The binder covers a surface of the nucleotide exchange factor GrpE that has two parts. One is an arginine-bearing loop with the helix ends that flank it, and the other is a set of strands displaying glutamates alongside polar and hydrophobic side chains. The binder itself is a helical minibinder of 93 residues.

Target sequence: MSGGTEPPGAASEPDVQAELLEQALSERKALINLCLYAMDRARSSGVVERLEAGLAELGVSAVRPDGERFDPAHHEAGGTQPTEDPALDGLVAETELAGFTDRGLPLRPPIVIVYAS

Starting binder sequence: SEEVKREFEDIIKRLMRALQRQKGRSKDPEEKRLYQESYEELSELLKRWRGMSIEEVRRELRKILKRLEKVEPAAHSVFRYVEDAEEILERMS

A model of the two together, with the target as the first chain:
């Protein structure tokens, strides 16, 4: 039976390190979300490109499924675009809002415009 | 070239569709009116732009952009389409 007491007023060093890591990860996620907010409202494609490149270096990758079949499990439909070409029906015409993954884990789905005939 | 002109018209049509989506999503009647007003001006531009100078077209796009800057659109694509349209006009200059 071990029954020691910790020194008064001290947390163990592993507990402090775990708490600091949790805070850092939380702050990282908050900063990522601020970057996504800025990209969503950017007036310039250069701003979007710069932020996206920086996020990609950190493992946060954009998802733009243009030309792929609409997949309601992984895509959010934001609207439709008419087409007279039946080969396009159900394909993603464009990405209105990029989706993002953080090192493979989804942060948000892309919002896409889908061809409808 | 005719291909470049059709490319410009396609971008304007995509912008017009994006404005209608933003109008439909907005809960503010003033925002809806500004989106509709911009849509109608772009529709007129499509009808008349081939008879306008490139500088006149650029000025009309800037007028519409200034209006849209006062509304906070949810999607960057609205500004991207304007930027793309201006780049196409640059290629024609």

At the outset, binder helix 1 lies against the strands, near target Glu94 and Glu96. Helix 3 approaches the target loop around Arg43, and helix 4 touches both regions. Each variant is made from, and compared with, the best design so far, called the incumbent. All structures and outcomes here are computed predictions, plausible but untested by experiment.

## Variant 1: R25M

With R25M, interaction with the target is predicted to be strongly disfavoured. Binder Arg25, in helix 1, forms a salt bridge with target Glu96 and a hydrogen bond to the backbone of target Gly78. Methionine keeps much of the length but can supply neither interaction, which probably explains why the variant finds no reliable binding position.

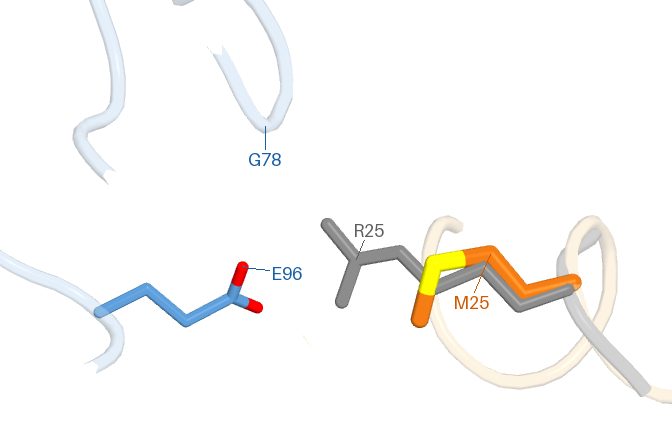
R25M laid onto the earlier design's pose, with the old side chain gray, the new one orange, and target Gly78 and Glu96 blue. The close-ups each come from a single predicted structure, whose polar contacts are dashed; a bond that most other predictions lack is treated as absent in the text.

## Variant 2: F79H

The binder is changed by F79H, and a large impairment of predicted binding follows. Binder Phe79, in helix 4, rests against target Arg43. Histidine offers a smaller, more polar ring that may cover the arginine less well, and the arrangement of the complex becomes uncertain.

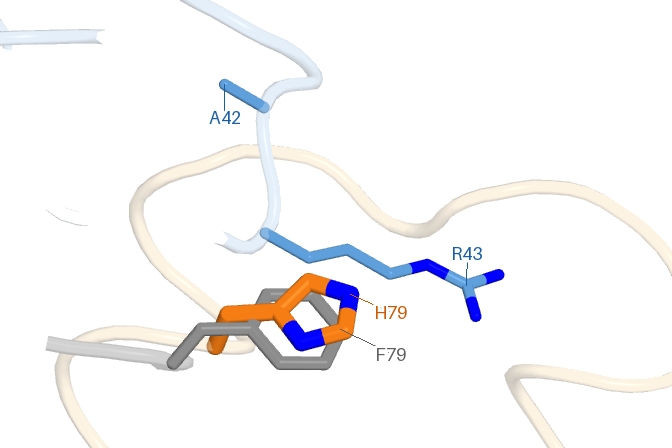
F79H beside target Ala42 and Arg43.

## Variant 3: H76E

The H76E variant is expected to bind less avidly than the incumbent. Binder His76, in helix 4, shares a backbone-to-backbone hydrogen bond with target Asp40, bonds to the backbone of Ala42, and nestles against Ser44 and Val48. With glutamate, the binder has no dependable placement. A negative charge plausibly sits poorly near the target's acidic Asp40 and nonpolar Val48.

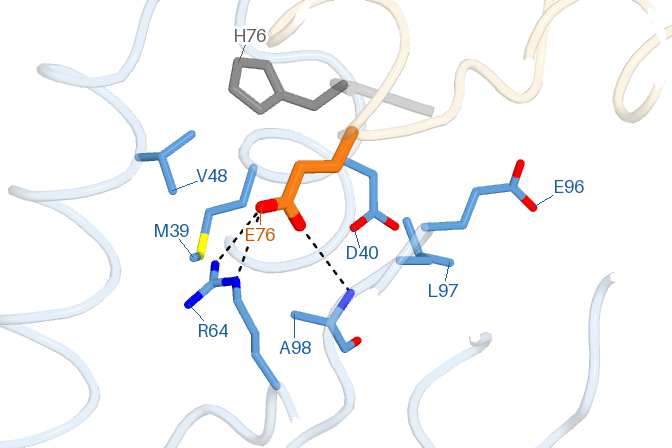
H76E among target residues including Met39, Asp40, Val48 and Glu96.

## Variant 4: Y81R

When modelled, Y81R hurts binding. Binder Tyr81, in helix 4, hydrogen-bonds to target Glu94. Arginine could in principle pair with that glutamate, yet no convincing complex emerges. Complementary charge alone is apparently insufficient, and side-chain shape or surroundings may matter too.

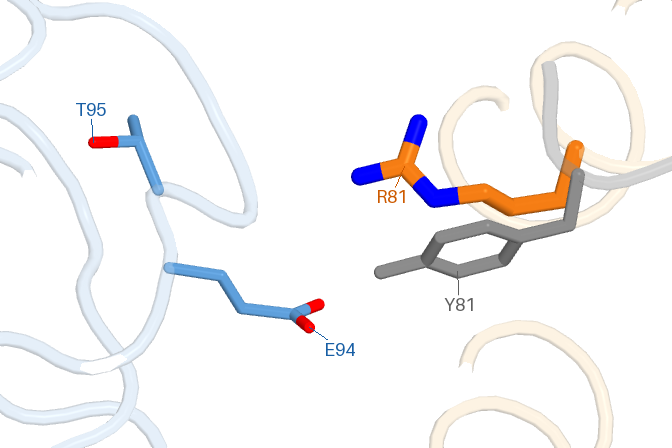
Y81R near target Glu94 and Thr95.

## Variant 5: F79E

F79E is classed by prediction as strongly affinity-reducing. Glutamate might seem a natural partner for target Arg43, but installing it removes the binder ring that lies against that residue, and the binding mode is left unresolved. The packing surface seems to be worth more here than a possible salt bridge.

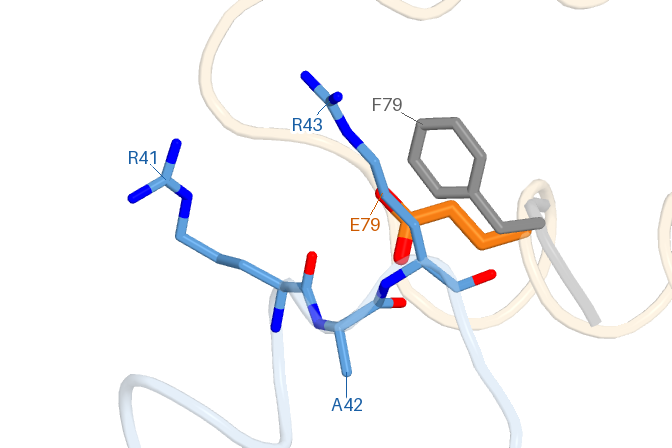
F79E laid onto the earlier design's pose, with target Arg41, Ala42 and Arg43.

## Variant 6: F79I

Against the target, F79I is predicted to perform far worse than the incumbent. Isoleucine keeps binder position 79 hydrophobic, yet the variant fails to dock convincingly. Its branched side chain probably cannot replace the broad, flat face that phenylalanine presents to target Arg43.

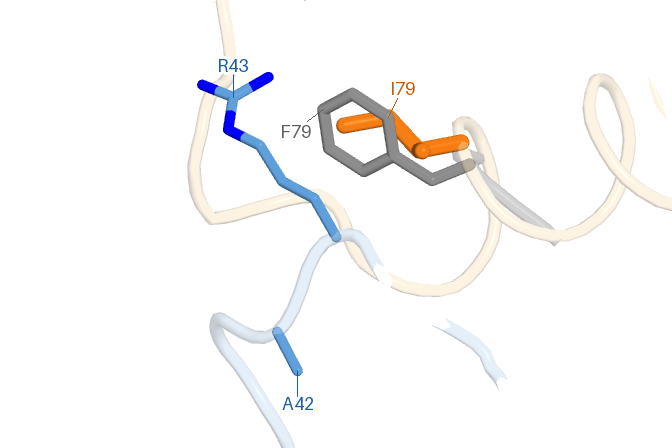
F79I next to target Ala42 and Arg43.

## Variant 7: F79R

Under F79R, the computed interaction is heavily disfavoured. The change trades the binder's aromatic contact with target Arg43 for a positive charge, and no clear placement results. Repulsion may contribute, but the loss shared by all these replacements is the phenyl ring.

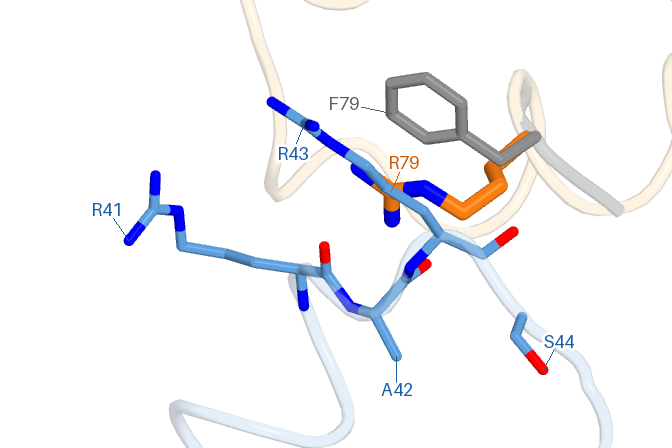
F79R laid onto the earlier design's pose, with target Arg41 through Ser44.

## Variant 8: E69G

Changing the binder by E69G has essentially no net effect on predicted binding. Binder Glu69, in helix 3, leans on target Arg43 and also hydrogen-bonds to it through its own backbone. Glycine loses the packing but keeps the bond, suggesting that the side chain adds little. The starting design remains the incumbent.

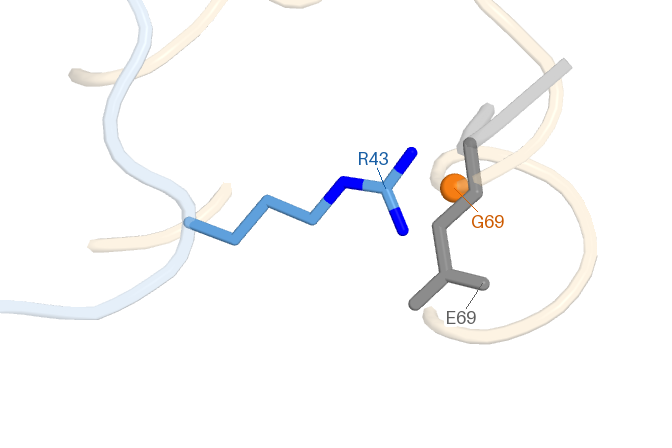
E69G beside target Arg43.

## Variant 9: R21M

The R21M variant is expected to bind far less avidly than the incumbent. Binder Arg21, in helix 1, both pairs with target Glu96 and lies against target Ile113. Methionine could provide nonpolar contact but no salt bridge, and the missing charge is a likely reason that the complex becomes poorly defined.

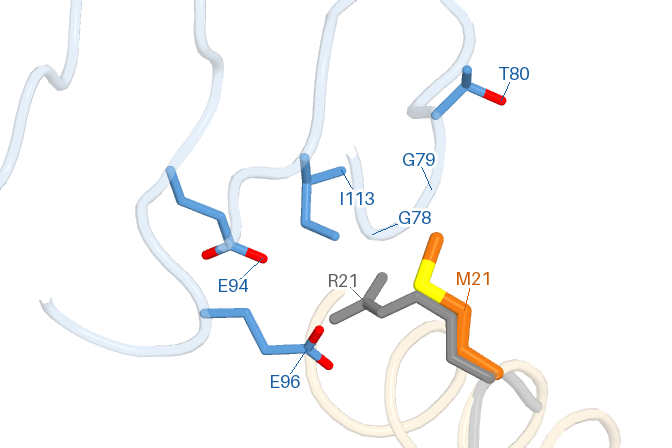
R21M laid onto the earlier design's pose, with target residues including Glu94, Glu96 and Ile113.

## Variant 10: R21F

In the prediction, R21F hurts binding severely. An aromatic ring at binder position 21 might suit target Ile113, but it cannot replace the ionic link to target Glu96. As with methionine, no trustworthy arrangement appears, so hydrophobic bulk seems a poor substitute.

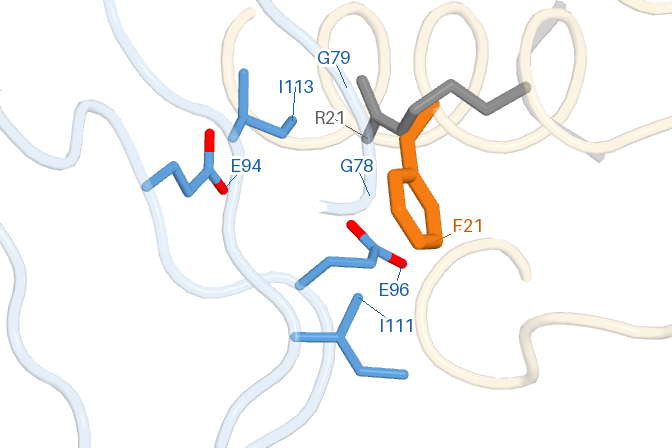
R21F among target residues including Glu96, Ile111 and Ile113.

## Variant 11: E69Q

E69Q is classed as roughly neutral for predicted affinity. Binder Gln69 only grazes target Arg43, where glutamate has packing and a backbone hydrogen bond, while binder Glu83 gains close contact with target Ser45. The charge at position 69 appears dispensable, and the change is not carried forward.

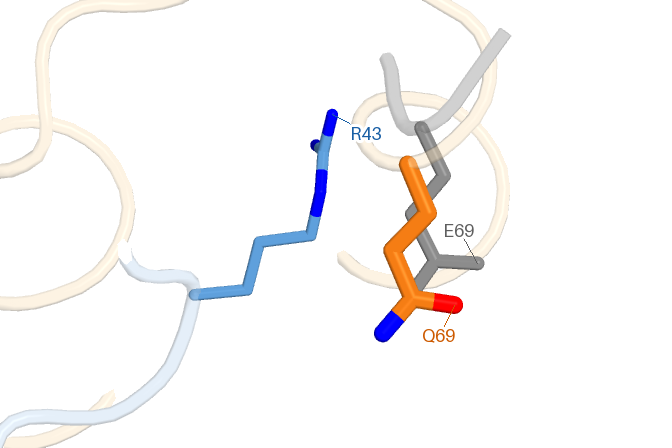
E69Q near target Arg43.

## Variant 12: A74I

The A74I variant performs far worse than the incumbent in modelled binding. Binder Ala74 sits in the loop between helices 3 and 4 and just brushes target Asp40. With isoleucine, the binder cannot be placed reliably. So faint a contact does not explain the loss, though a bulky side chain might distort the loop.

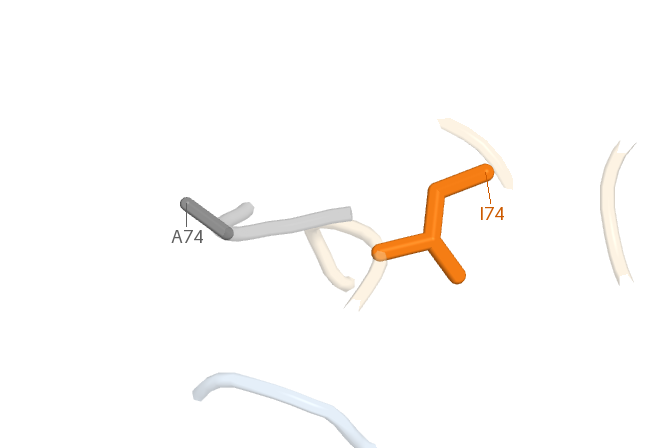
A74I laid onto the earlier design's pose, with no target residue close enough to be drawn.

## Variant 13: R80T

With R80T, interaction is predicted to be disfavoured. Binder Arg80, in helix 4, makes only glancing contact with target Ser45, Glu94 and Thr95, yet threonine leaves the docking uncertain. The contacts offer little explanation, although a long, positive side chain may be useful near the target's acidic strands.

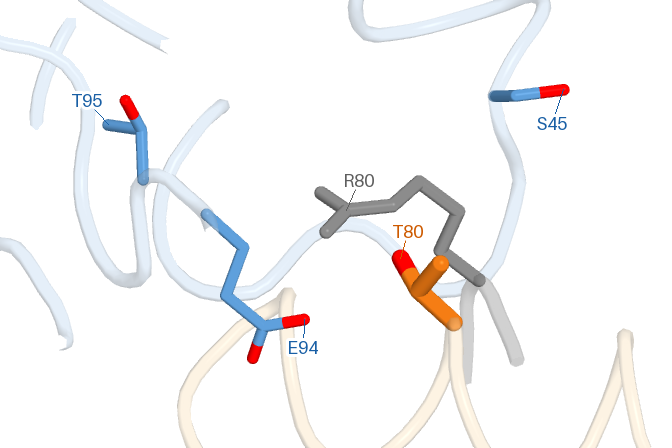
R80T with target Ser45, Glu94 and Thr95.

## Variant 14: P73E

The binder is changed by P73E, and predicted binding is enhanced. Pro73, in the binder loop before helix 4, scarcely reaches target Arg41. Glutamate lies along that arginine, forms a salt bridge with it and hydrogen-bonds to target Tyr37. These additions appear to outweigh the lost packing between binder Glu69 and target Arg43, a contact that E69G already suggests is expendable. The P73E variant becomes the incumbent.

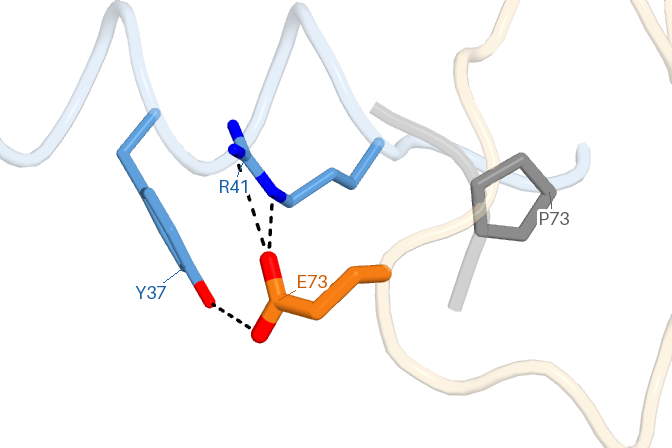
P73E with target Tyr37 and Arg41, the old binder laid onto the new pose.

## Variant 15: A74S

The A74S variant is expected to bind less avidly than the new incumbent. There, binder Ala74 lightly touches target Asp40, Arg41 and Arg43. Serine holds no consistent contact, and binder Val71 loses its backbone hydrogen bond to target Arg43. Taken with A74I, this suggests that a small, nonpolar residue helps position the loop for its neighbours to make contact.

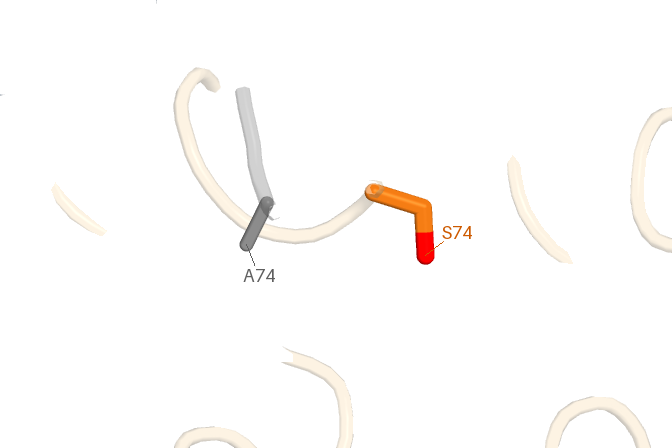
A74S, with no target residue near enough to be drawn.

## Variant 16: Y81K

When modelled, Y81K helps binding. Binder Tyr81 touches and hydrogen-bonds to target Glu94, whereas lysine forms a salt bridge with it. Binder Arg21 also gains a salt bridge to Glu94, and binder Arg14 a hydrogen bond to target Tyr115, so the benefit may be spread across the interface.

Lysine's compact charged tip may fit where arginine's broad one does not. However, the Y81R variant lacks P73E, so the comparison is imperfect. The incumbent now carries P73E/Y81K.

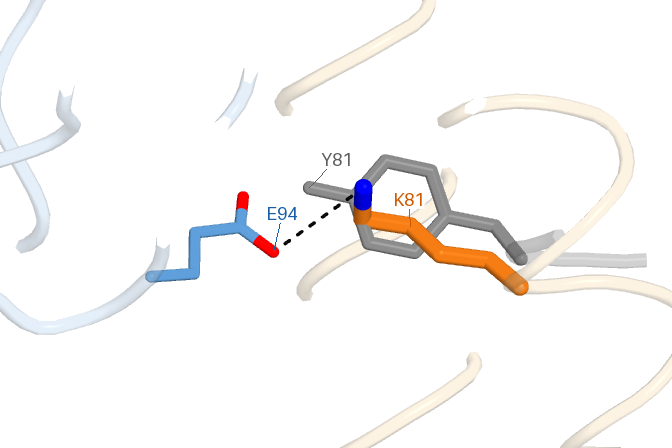
Y81K beside target Glu94.

## Variant 17: R21I

The prediction for R21I is strongly affinity-reducing. Binder Ile21 fits against target Gly78, Glu96 and Ile113, but arginine's salt bridges to Glu94 and Glu96 are gone. Binder Arg25 also loses its bonds to target Gly78 and Glu96, and binder Arg14 its bond to target Tyr115.

Gained contacts, from binder Gln22, Arg25 and Glu73 to target Glu96, Ile111 and Tyr37 respectively, do not compensate. Arg21 seems to support a polar network that none of the tested hydrophobic residues can maintain.

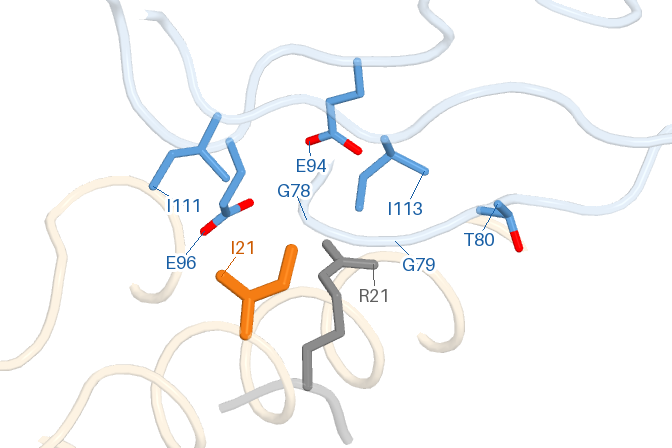
R21I among target residues including Gly78, Glu94, Glu96 and Ile113.

## Variant 18: R14Y

Against the target, R14Y is predicted to fare far worse than the incumbent. Binder Arg14, in helix 1, rests on target Gln81 and hydrogen-bonds to target Tyr115 and the backbone of Ala93. A rigid tyrosine with a single hydroxyl probably cannot serve these partners together, and the variant has no well-defined binding mode.

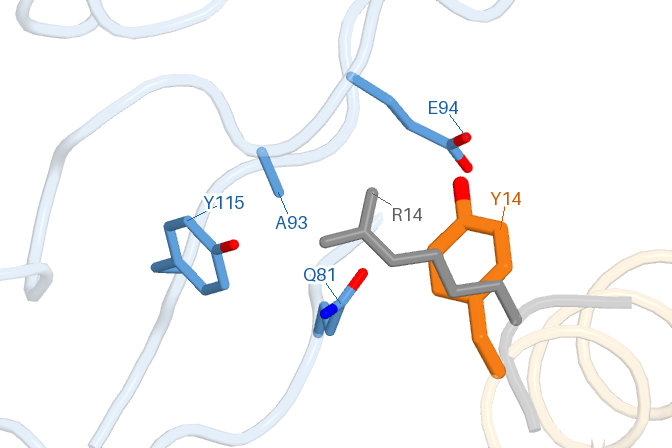
R14Y laid onto the earlier design's pose, with target Gln81, Ala93, Glu94 and Tyr115.

## Variant 19: L65R

Under L65R, the computed interaction is favoured. Binder Leu65, in helix 3, has no lasting contact with the target. The longer arginine reaches the backbone of target Arg43 and hydrogen-bonds to it, while binder Ser77 comes to rest against target Glu96. A backbone carbonyl can accept a hydrogen bond whatever its side chain's charge, which may explain why arginine suits this basic loop. The change is kept.

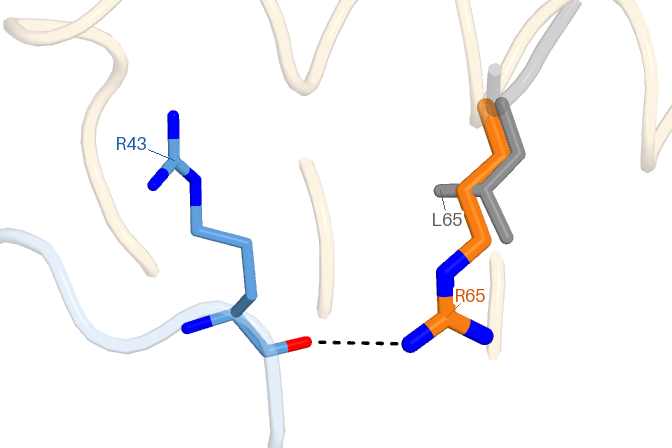
L65R near target Arg43.

## What the target wants from a binder

The best design overall carries L65R/P73E/Y81K. It is predicted to bind far better than the starting design, and its interface is modelled with confidence.

Final binder sequence: SEEVKREFEDIIKRLMRALQRQKGRSKDPEEKRLYQESYEELSELLKRWRGMSIEEVRRELRKIRKRLEKVEEAAHSVFRKVEDAEEILERMS

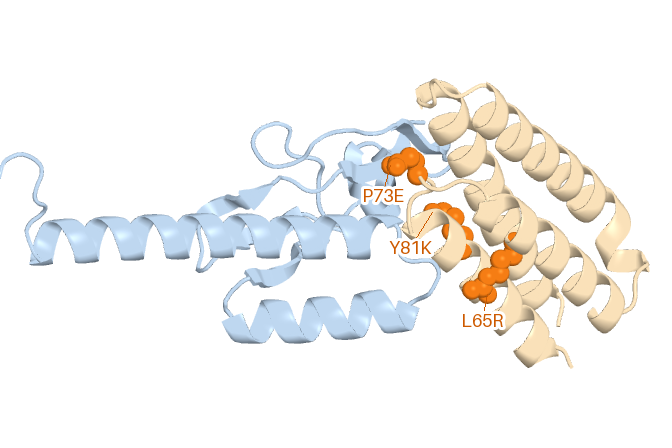
The whole final complex, with the target pale blue, the binder pale orange, and the L65R/P73E/Y81K side chains as orange spheres.

Facing the target's strands, the predictions favour long, positively charged side chains. Binder Arg21, Arg25 and Lys81 engage the acidic patch of target Glu94 and Glu96, while binder Arg14 reaches target Gln81 and Tyr115. Hydrophobic or aromatic replacements for these helix 1 arginines are best avoided, and at position 81 the evidence supports lysine specifically.

Around the target's loop, the predictions favour more varied chemistry. The binder does best with phenylalanine at 79 against target Arg43, histidine at 76 by the target backbone at Asp40 and Ala42, glutamate at 73 opposite target Arg41, and arginine at 65 reaching the backbone of target Arg43. Swapping Phe79 or His76 for an acid is disfavoured despite the nearby positive charges.

Binder position 69 tolerates glycine or glutamine, but light contact is no guarantee of such freedom. The predictions favour keeping alanine at 74, where both added bulk and added polarity are costly, and arginine at 80, which hydrogen-bonds to target Ser45 in the final complex.